Mutational analysis of a minibinder against an HPr domain-containing protein

The binder covers a surface of helix, strand and loop residues on an HPr domain-containing protein from Candidatus Pacearchaeota. It is a 75-residue minibinder that meets this surface with its first and third helices. All structures and mutational effects described here are inferred from computation rather than measured.

Target sequence: MLMTILSDRIEVDSRDFYEEDILIRDFLGIHQRPSRAIAILAGKYEGDVRISYGSCEADAKSEMEVMLLSVIGGETVRLKVSKKYENYFSVANNIISLMSSELMTPISTILVSTN

Starting binder sequence: SLSPEEARAAEERGERRIIQLGRSADFLIELLPGLDPAEVRRRLEELGERYFYEPDPSRLAEALRATVAELIAAQ

Predicted structure:
């Protein structure tokens, strides 16, 4: 409770991330189409969104940085969403839902997300 | 020193990395039209061979980022 109040106004904000480990179930991994979909979802959030893989980290809003992580299927990545804005949890869940899918860019998912 | 299961897993990772790097080459050629497509493919194929058995995934990711920076600088 006290930490929540302090984090709203002061320093904890810049280092306070919602973090989730995500198993990449898509056999093809995080290739170009998923990288673009991730970047679109992350781009809707004003705060920082990061994806780490081993010791490397990408700005999730950058399709190129995400693609260059070279994540293959069966690997685990860590999503980090800054808690700076109140909608962080909703954004995080949308990205987790996409990244956890056995088919990250199905046609129906693309139509719903982009329309 | 690798068990048969570990050896098989390493082979599968290397094979999937080669496939992913081929797609990364296609992506880079499309995204960055100033790059020489043959050189992009050659460099990324070399990475797939070099890191085929590498257990730490960040090694390939770091090398790929460095390779892309070099390709851009060479334009």
């Amino acid at each position: 409770m006290l930490m929540t109040i302090l984090s709203d106004r002061i320093e904890v904000d810049s280092r306070d991330f919602y973090e989730e480990d995500i198993l990449i179930r898509d056999f093809l991994g995080i290739h170009q189409r998923p990288s673009r979909a991730i970047a679109i979802l992350a781009g809707k959030y004003e705060g920082d969104v990061r994806i780490s893989y081993g010791s490397c980290e990408a700005d999730a809003k950058s399709e190129m940085e995400v693609m260059l992580l070279s994540v293959i299927g069966g690997e685990t990545v860590r999503l980090k969403v800054s808690k700076k804005y109140e909608n962080y949890f909703s954004v995080a869940n949308n990205i987790i839902s996409l990244m956890s899918s056995e088919l990250m860019t199905p046609i129906s998912t693309i139509l719903v997300s982009t329309n | 020193s690798l068990s048969p299961e570990e050896a098989r897993a390493a082979e599968e990772r290397g094979e999937r990395r080669i496939i992913q790097l081929g797609r990364s080459a296609d992506f880079l050629i499309e995204l960055l039209p100033g790059l020489d497509p043959a050189e992009v493919r050659r460099r990324l194929e070399e990475l797939g061979e070099r890191y085929f058995y590498e257990p730490d995934p960040s090694r390939l990711a770091e090398a790929l980022r460095a390779t892309v920076a070099e390709l851009i600088a060479a334009q």

Each step mutates the working design, the best binder so far, and is compared with it. Mutated residues always belong to the binder.

Step 1 is Q20N+S24I+A61I. In helix 1, Q20 hydrogen-bonds to the backbone of target I30 and V71, and S24 grazes target M67. In helix 3, A61 rests on target C56 and L69. With these mutations introduced, predicted affinity falls sharply, and no reliable complex emerges. Asparagine may be too short for the backbone bonds, or an isoleucine may crowd the interface.

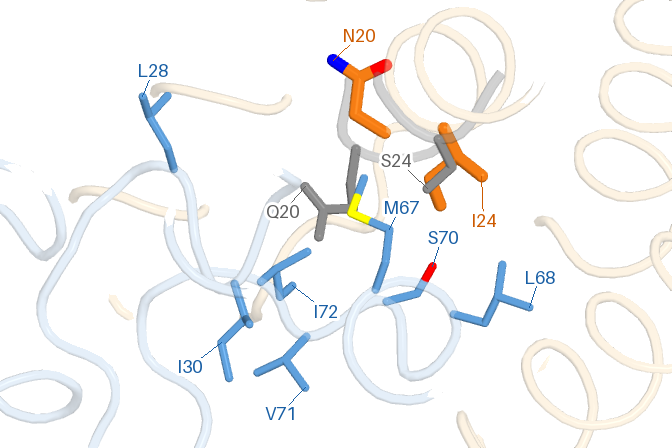
Q20N and S24I overlaid on the earlier pose near target I30, M67 and V71, with old side chains gray, new ones orange and target residues blue. The close-ups each come from a single predicted structure, whose polar contacts are dashed; the text follows the consensus of the predictions, so the two can differ.

Step 2 is R23A+E30I+R65Q. R23 lies against target L28, E30 brushes target Q32, and R65 touches target L68 and hydrogen-bonds to the target E57 backbone. Modelled binding worsens greatly, leaving the binder's placement uncertain. Losing the reach and charge of both arginines is a plausible cause.

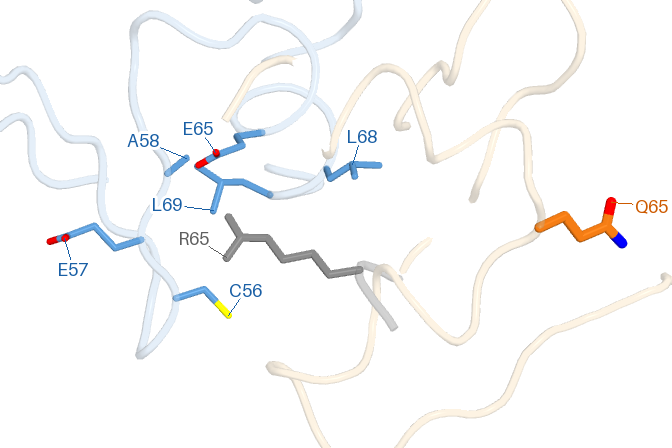
R65Q overlaid on the earlier pose near target E57 and L68.

Step 3, E62R, replaces a helix 3 glutamate that hydrogen-bonds to target S55 and touches target C56. The variant's predicted engagement with the target intensifies. R62 keeps the S55 bond but not the C56 contact, and binder R16 loses contact with target F27. These contacts do not explain the gain, which may be electrostatic. E62R enters the working design.

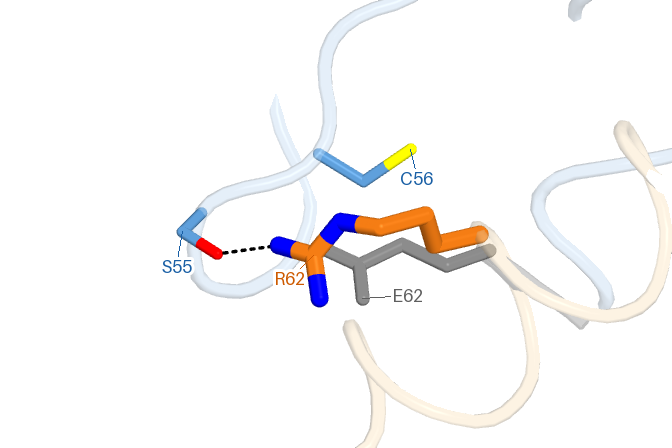
E62R beside target S55 and C56.

Step 4 is F27H+E30I+P57H. Binder F27 nestles among target Q32, E63, M64 and M67, while E30 skims target Q32 and P57 meets target Y53. The combination seems to hurt predicted binding badly, and no dependable pose results. Polar histidine may substitute poorly for phenylalanine beside the methionines, although that mutation is not isolated.

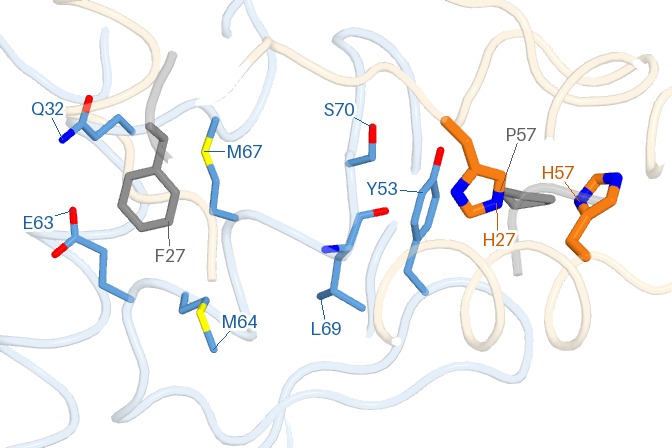
F27H and P57H overlaid on the earlier pose near target Y53, M64 and M67.

Step 5, F27W, changes only the helix 1 ring lying against target Q32, E63, M64 and M67. With tryptophan introduced, computed affinity drops steeply, and the binder has no clear placement. The fused indole ring is probably too broad for this site.

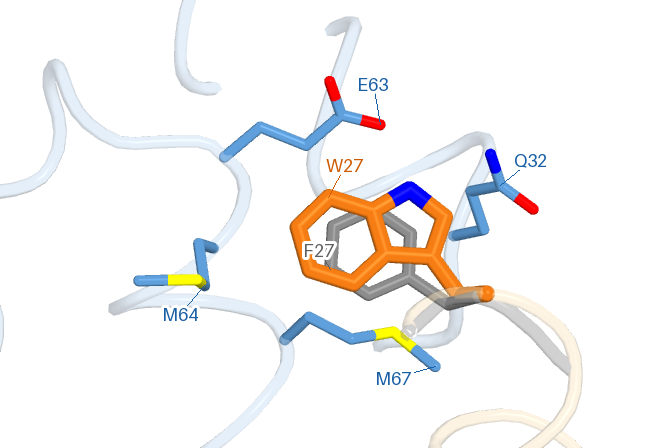
F27W overlaid on the earlier pose among target Q32, E63, M64 and M67.

Step 6 is E30Q+L60M+A61R. E30 and L60 lightly touch target Q32 and S70, respectively, and A61 sits against target C56 and L69. Predicted binding worsens markedly, without a trustworthy pose. A long, charged arginine may not fit the space that alanine occupies.

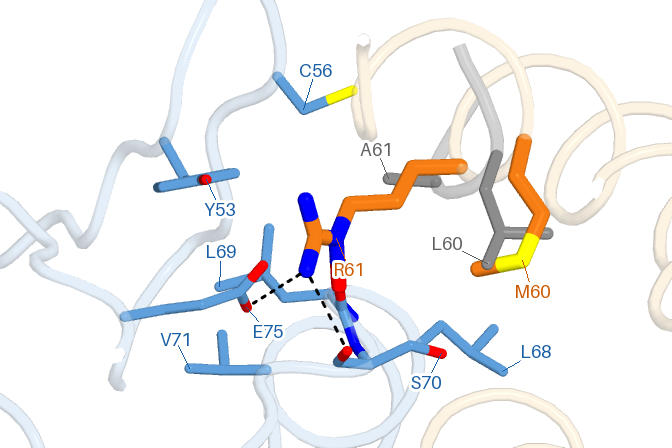
A61R and L60M near target C56, L69 and S70.

Step 7 is E30H+S58L+L64K. E30 grazes target Q32, S58 lies along target G54 to C56 and hydrogen-bonds to S55, and L64 leans on target L68. Modelled engagement fades severely, and the complex is unresolved. Leucine cannot make serine's side-chain hydrogen bond, and lysine brings charge to a nonpolar contact, so either could contribute.

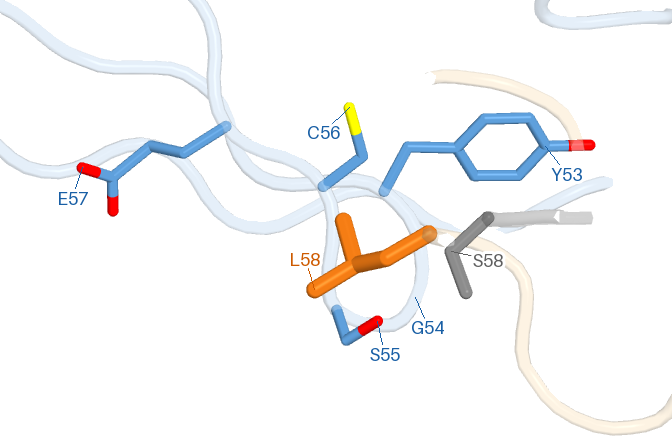
S58L overlaid on the earlier pose near target G54, S55 and C56.

Step 8, A61T, changes the helix 3 alanine facing target C56 and L69. The mutation seems to help predicted binding greatly. T61 retains both contacts and adds a hydrogen bond to the target L69 backbone. Binder L28 now meets target L68, R62 meets target C56, and S58 trades its contact with target G54 for a bond to the target S55 backbone. Threonine likely supplies a well-placed hydroxyl with little added bulk. A61T joins E62R in the working design.

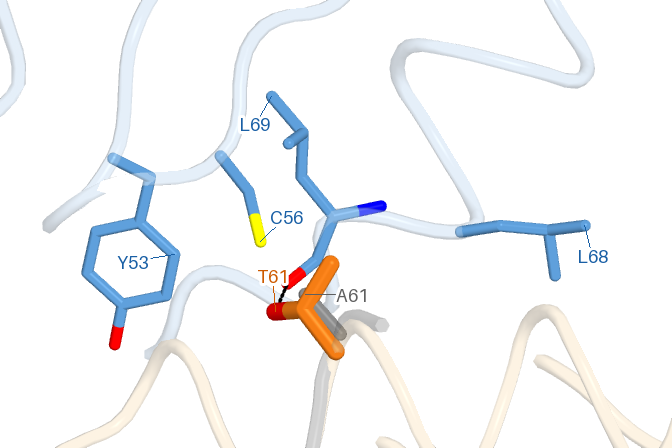
A61T beside target C56 and L69.

Step 9, F27Y, adds a hydroxyl to the ring contacting target Q32, E63, M64 and M67. With tyrosine introduced, predicted affinity holds about steady. Y27 touches the same residues, suggesting that the shared six-membered ring does the work. The working design keeps phenylalanine.

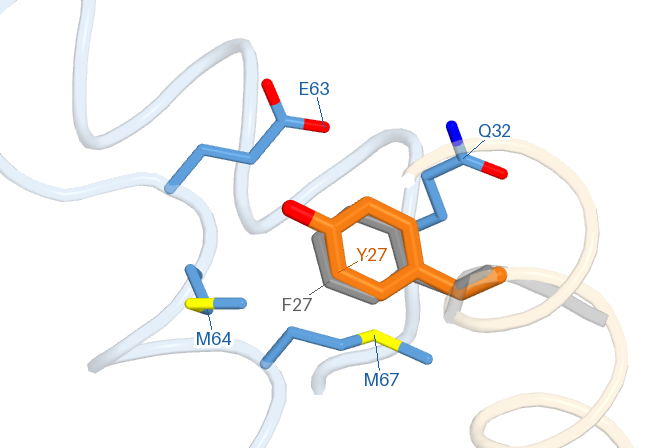
F27Y among target Q32, E63, M64 and M67.

Step 10 is R13Q+S58D+L60I. R13 rests on target I72, S58 hydrogen-bonds to the side chain and backbone of target S55, and L60 brushes target S70. Computed binding worsens. D58 preserves the S55 bonds and touches target G54, but Q13 scarcely reaches I72 and I60 has no lasting target contact. The loss may reflect thinner packing, although the added negative charge could also matter.

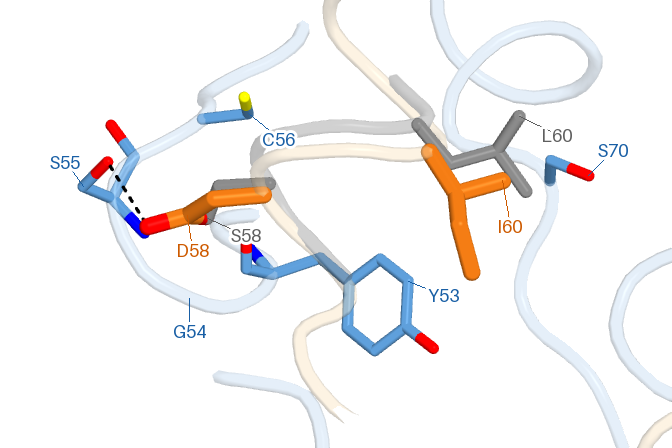
S58D and L60I near target G54, S55 and S70.

Step 11, R62K, replaces the arginine that hydrogen-bonds to target S55 and lies on target C56. Engagement is expected to remain roughly steady. Lysine reproduces both contacts, so either long, positive side chain appears adequate. The working design retains R62.

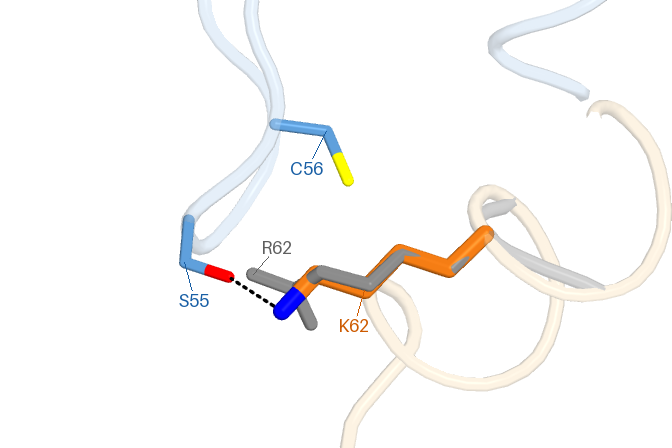
R62K beside target S55 and C56.

Step 12, T61D, replaces the threonine that sits on target C56 and L69 and bonds to the L69 backbone. The mutation seems to hurt modelled binding severely. The binder adopts a different pose, with D61 against target P106. Aspartate probably suits the original site poorly because its charge is costly to bury and it cannot donate a hydrogen bond as a hydroxyl does.

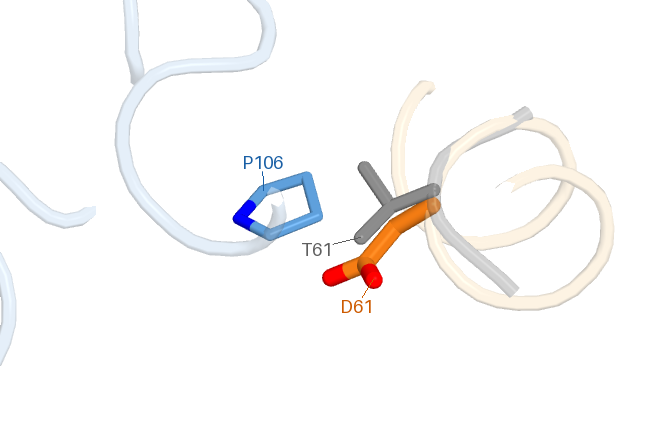
T61D near target P106, with the old binder overlaid on the new pose.

Step 13 is R17K+Q20M+S24I, all in helix 1. R17 touches target I72, Q20 meets target S70 and bonds to the backbone of target I30 and V71, and S24 grazes target M67. With these mutations introduced, predicted affinity rises. K17 stays on I72, M20 exchanges the backbone bonds for packing against target G29, H31, S70 and I72, and I24 settles on target M67 and S70. Binder R13 gains a salt bridge to target E75, while binder L28 and L31 loosen from target L68 and M64. Broader nonpolar contact may outweigh the lost bonds, although no mutation can be credited alone. All three are carried forward.

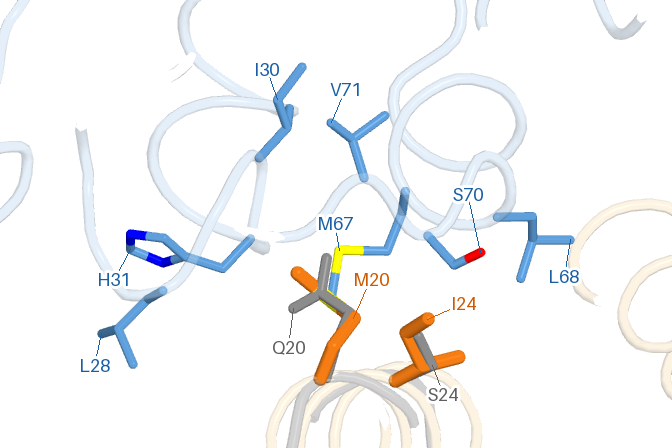
Q20M and S24I near target H31, M67 and S70.

Step 14 is Y53R+P57N+R65E. Binder Y53, in a loop, makes no stable target contact, whereas P57 rests on the target's own Y53 and R65 bonds to the target E57 backbone. Predicted binding deteriorates sharply, with no credible pose. Glutamate cannot donate arginine's hydrogen bond, and removing proline may disturb its contact with the aromatic ring.

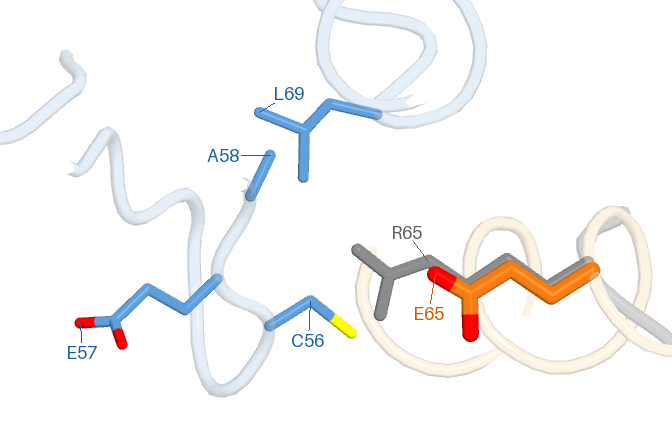
R65E overlaid on the earlier pose near target C56, E57 and A58.

Step 15 is T61V+R62Q+V68K. T61 now hydrogen-bonds to target S70 as well as the L69 backbone, R62 contacts target S55 and C56, and V68 touches target L68. Computed engagement fades drastically, and the binder cannot be placed reliably. Valine lacks threonine's hydroxyl, glutamine removes a charge, and lysine adds one beside a leucine, so several causes are possible.

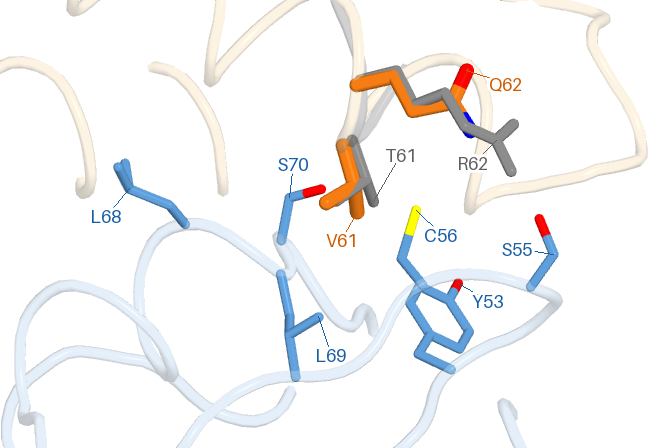
T61V and R62Q overlaid on the earlier pose near target S55, C56, L69 and S70.

Step 16 is F27Y+L31E+L64Y. Binder F27 occupies its site by target M64 and M67, L31 skims target M64, and L64 lies against target L68. The set seems to hurt predicted binding greatly, and no well-defined complex forms. Since F27Y alone is tolerated in an earlier design, charge at position 31 or bulk at position 64 is the likelier cause.

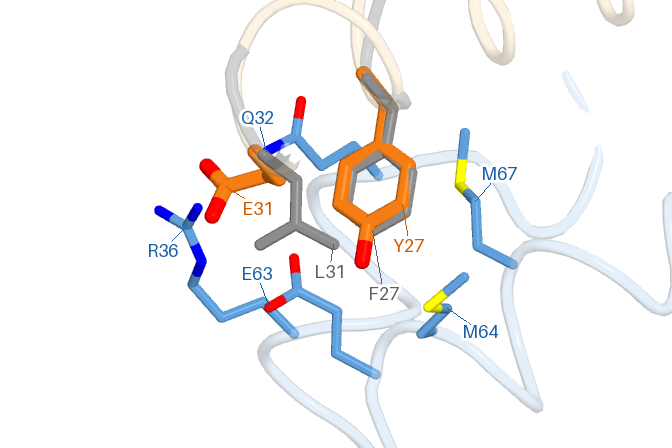
F27Y and L31E overlaid on the earlier pose near target E63, M64 and M67.

Step 17 is R16T+F27Y+R65Y. R16 lies on target F27 and I72 and bonds to the target G73 backbone, binder F27 adjoins target M64 and M67, and R65 bonds to the target E57 backbone. With these mutations introduced, modelled affinity falls steeply, and the pose is indeterminate. Given step 9, loss of the arginines' backbone bonds seems a better explanation than Y27.

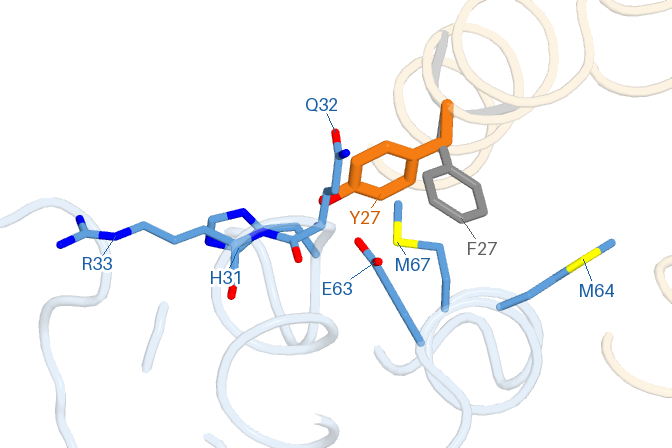
F27Y overlaid on the earlier pose near target Q32, M64 and M67.

Step 18, M20R, replaces the methionine lying against target G29, H31, S70 and I72. Predicted binding holds about level. R20 keeps all but the G29 contact and hydrogen-bonds to the target L28 backbone, while binder R23 loses its packing against that leucine. The gains and losses may cancel, and M20 is retained.

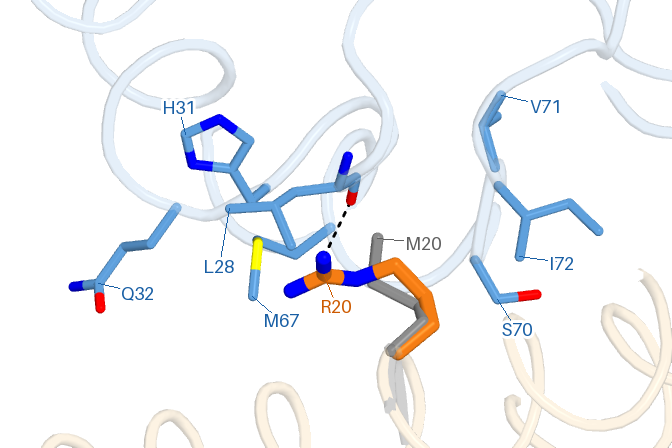
M20R near target L28, H31, S70 and I72.

The best design overall is that of step 13, which carries R17K+Q20M+S24I+A61T+E62R. Its interface is modelled with confidence, and it is predicted to bind far better than the starting design.

Final binder sequence: SLSPEEARAAEERGERKIIMLGRIADFLIELLPGLDPAEVRRRLEELGERYFYEPDPSRLTRALRATVAELIAAQ

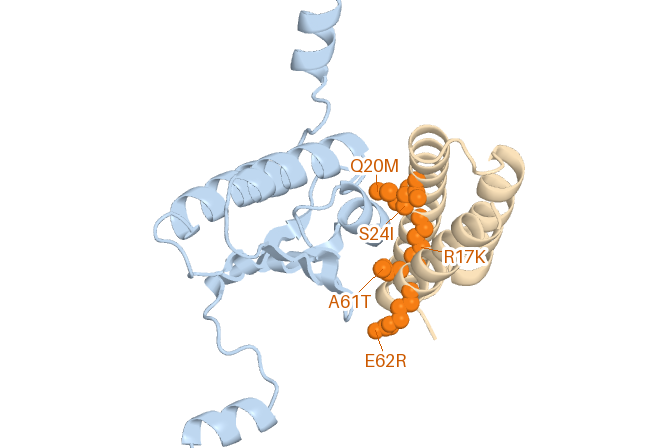
The final complex, with the target pale blue, the binder pale orange and side chains that differ from the start as orange spheres.

On binder helix 3, the predictions favor threonine at position 61, compact enough to fit against target C56 and L69 and able to bond to the L69 backbone. They favor arginine or lysine at 62 beside target S55. The best model also keeps P57 on target Y53, S58 and R65 bonded to target S55 and E57, and nonpolar L64 and V68 over target L68, although these positions are tested only in combination.

On helix 1, the predictions favor phenylalanine or tyrosine at 27 against target M64 and M67. They also favor a long side chain at 20, methionine or arginine, in the company of K17 and I24, with R13 and R16 reaching the target segment from I72 to E75. They disfavor tryptophan at 27 and aspartate at 61. Less directly, the combined mutations argue against bulk at 61, charge at 31, 64 or 68, and removal of the backbone-binding arginines at 16 and 65.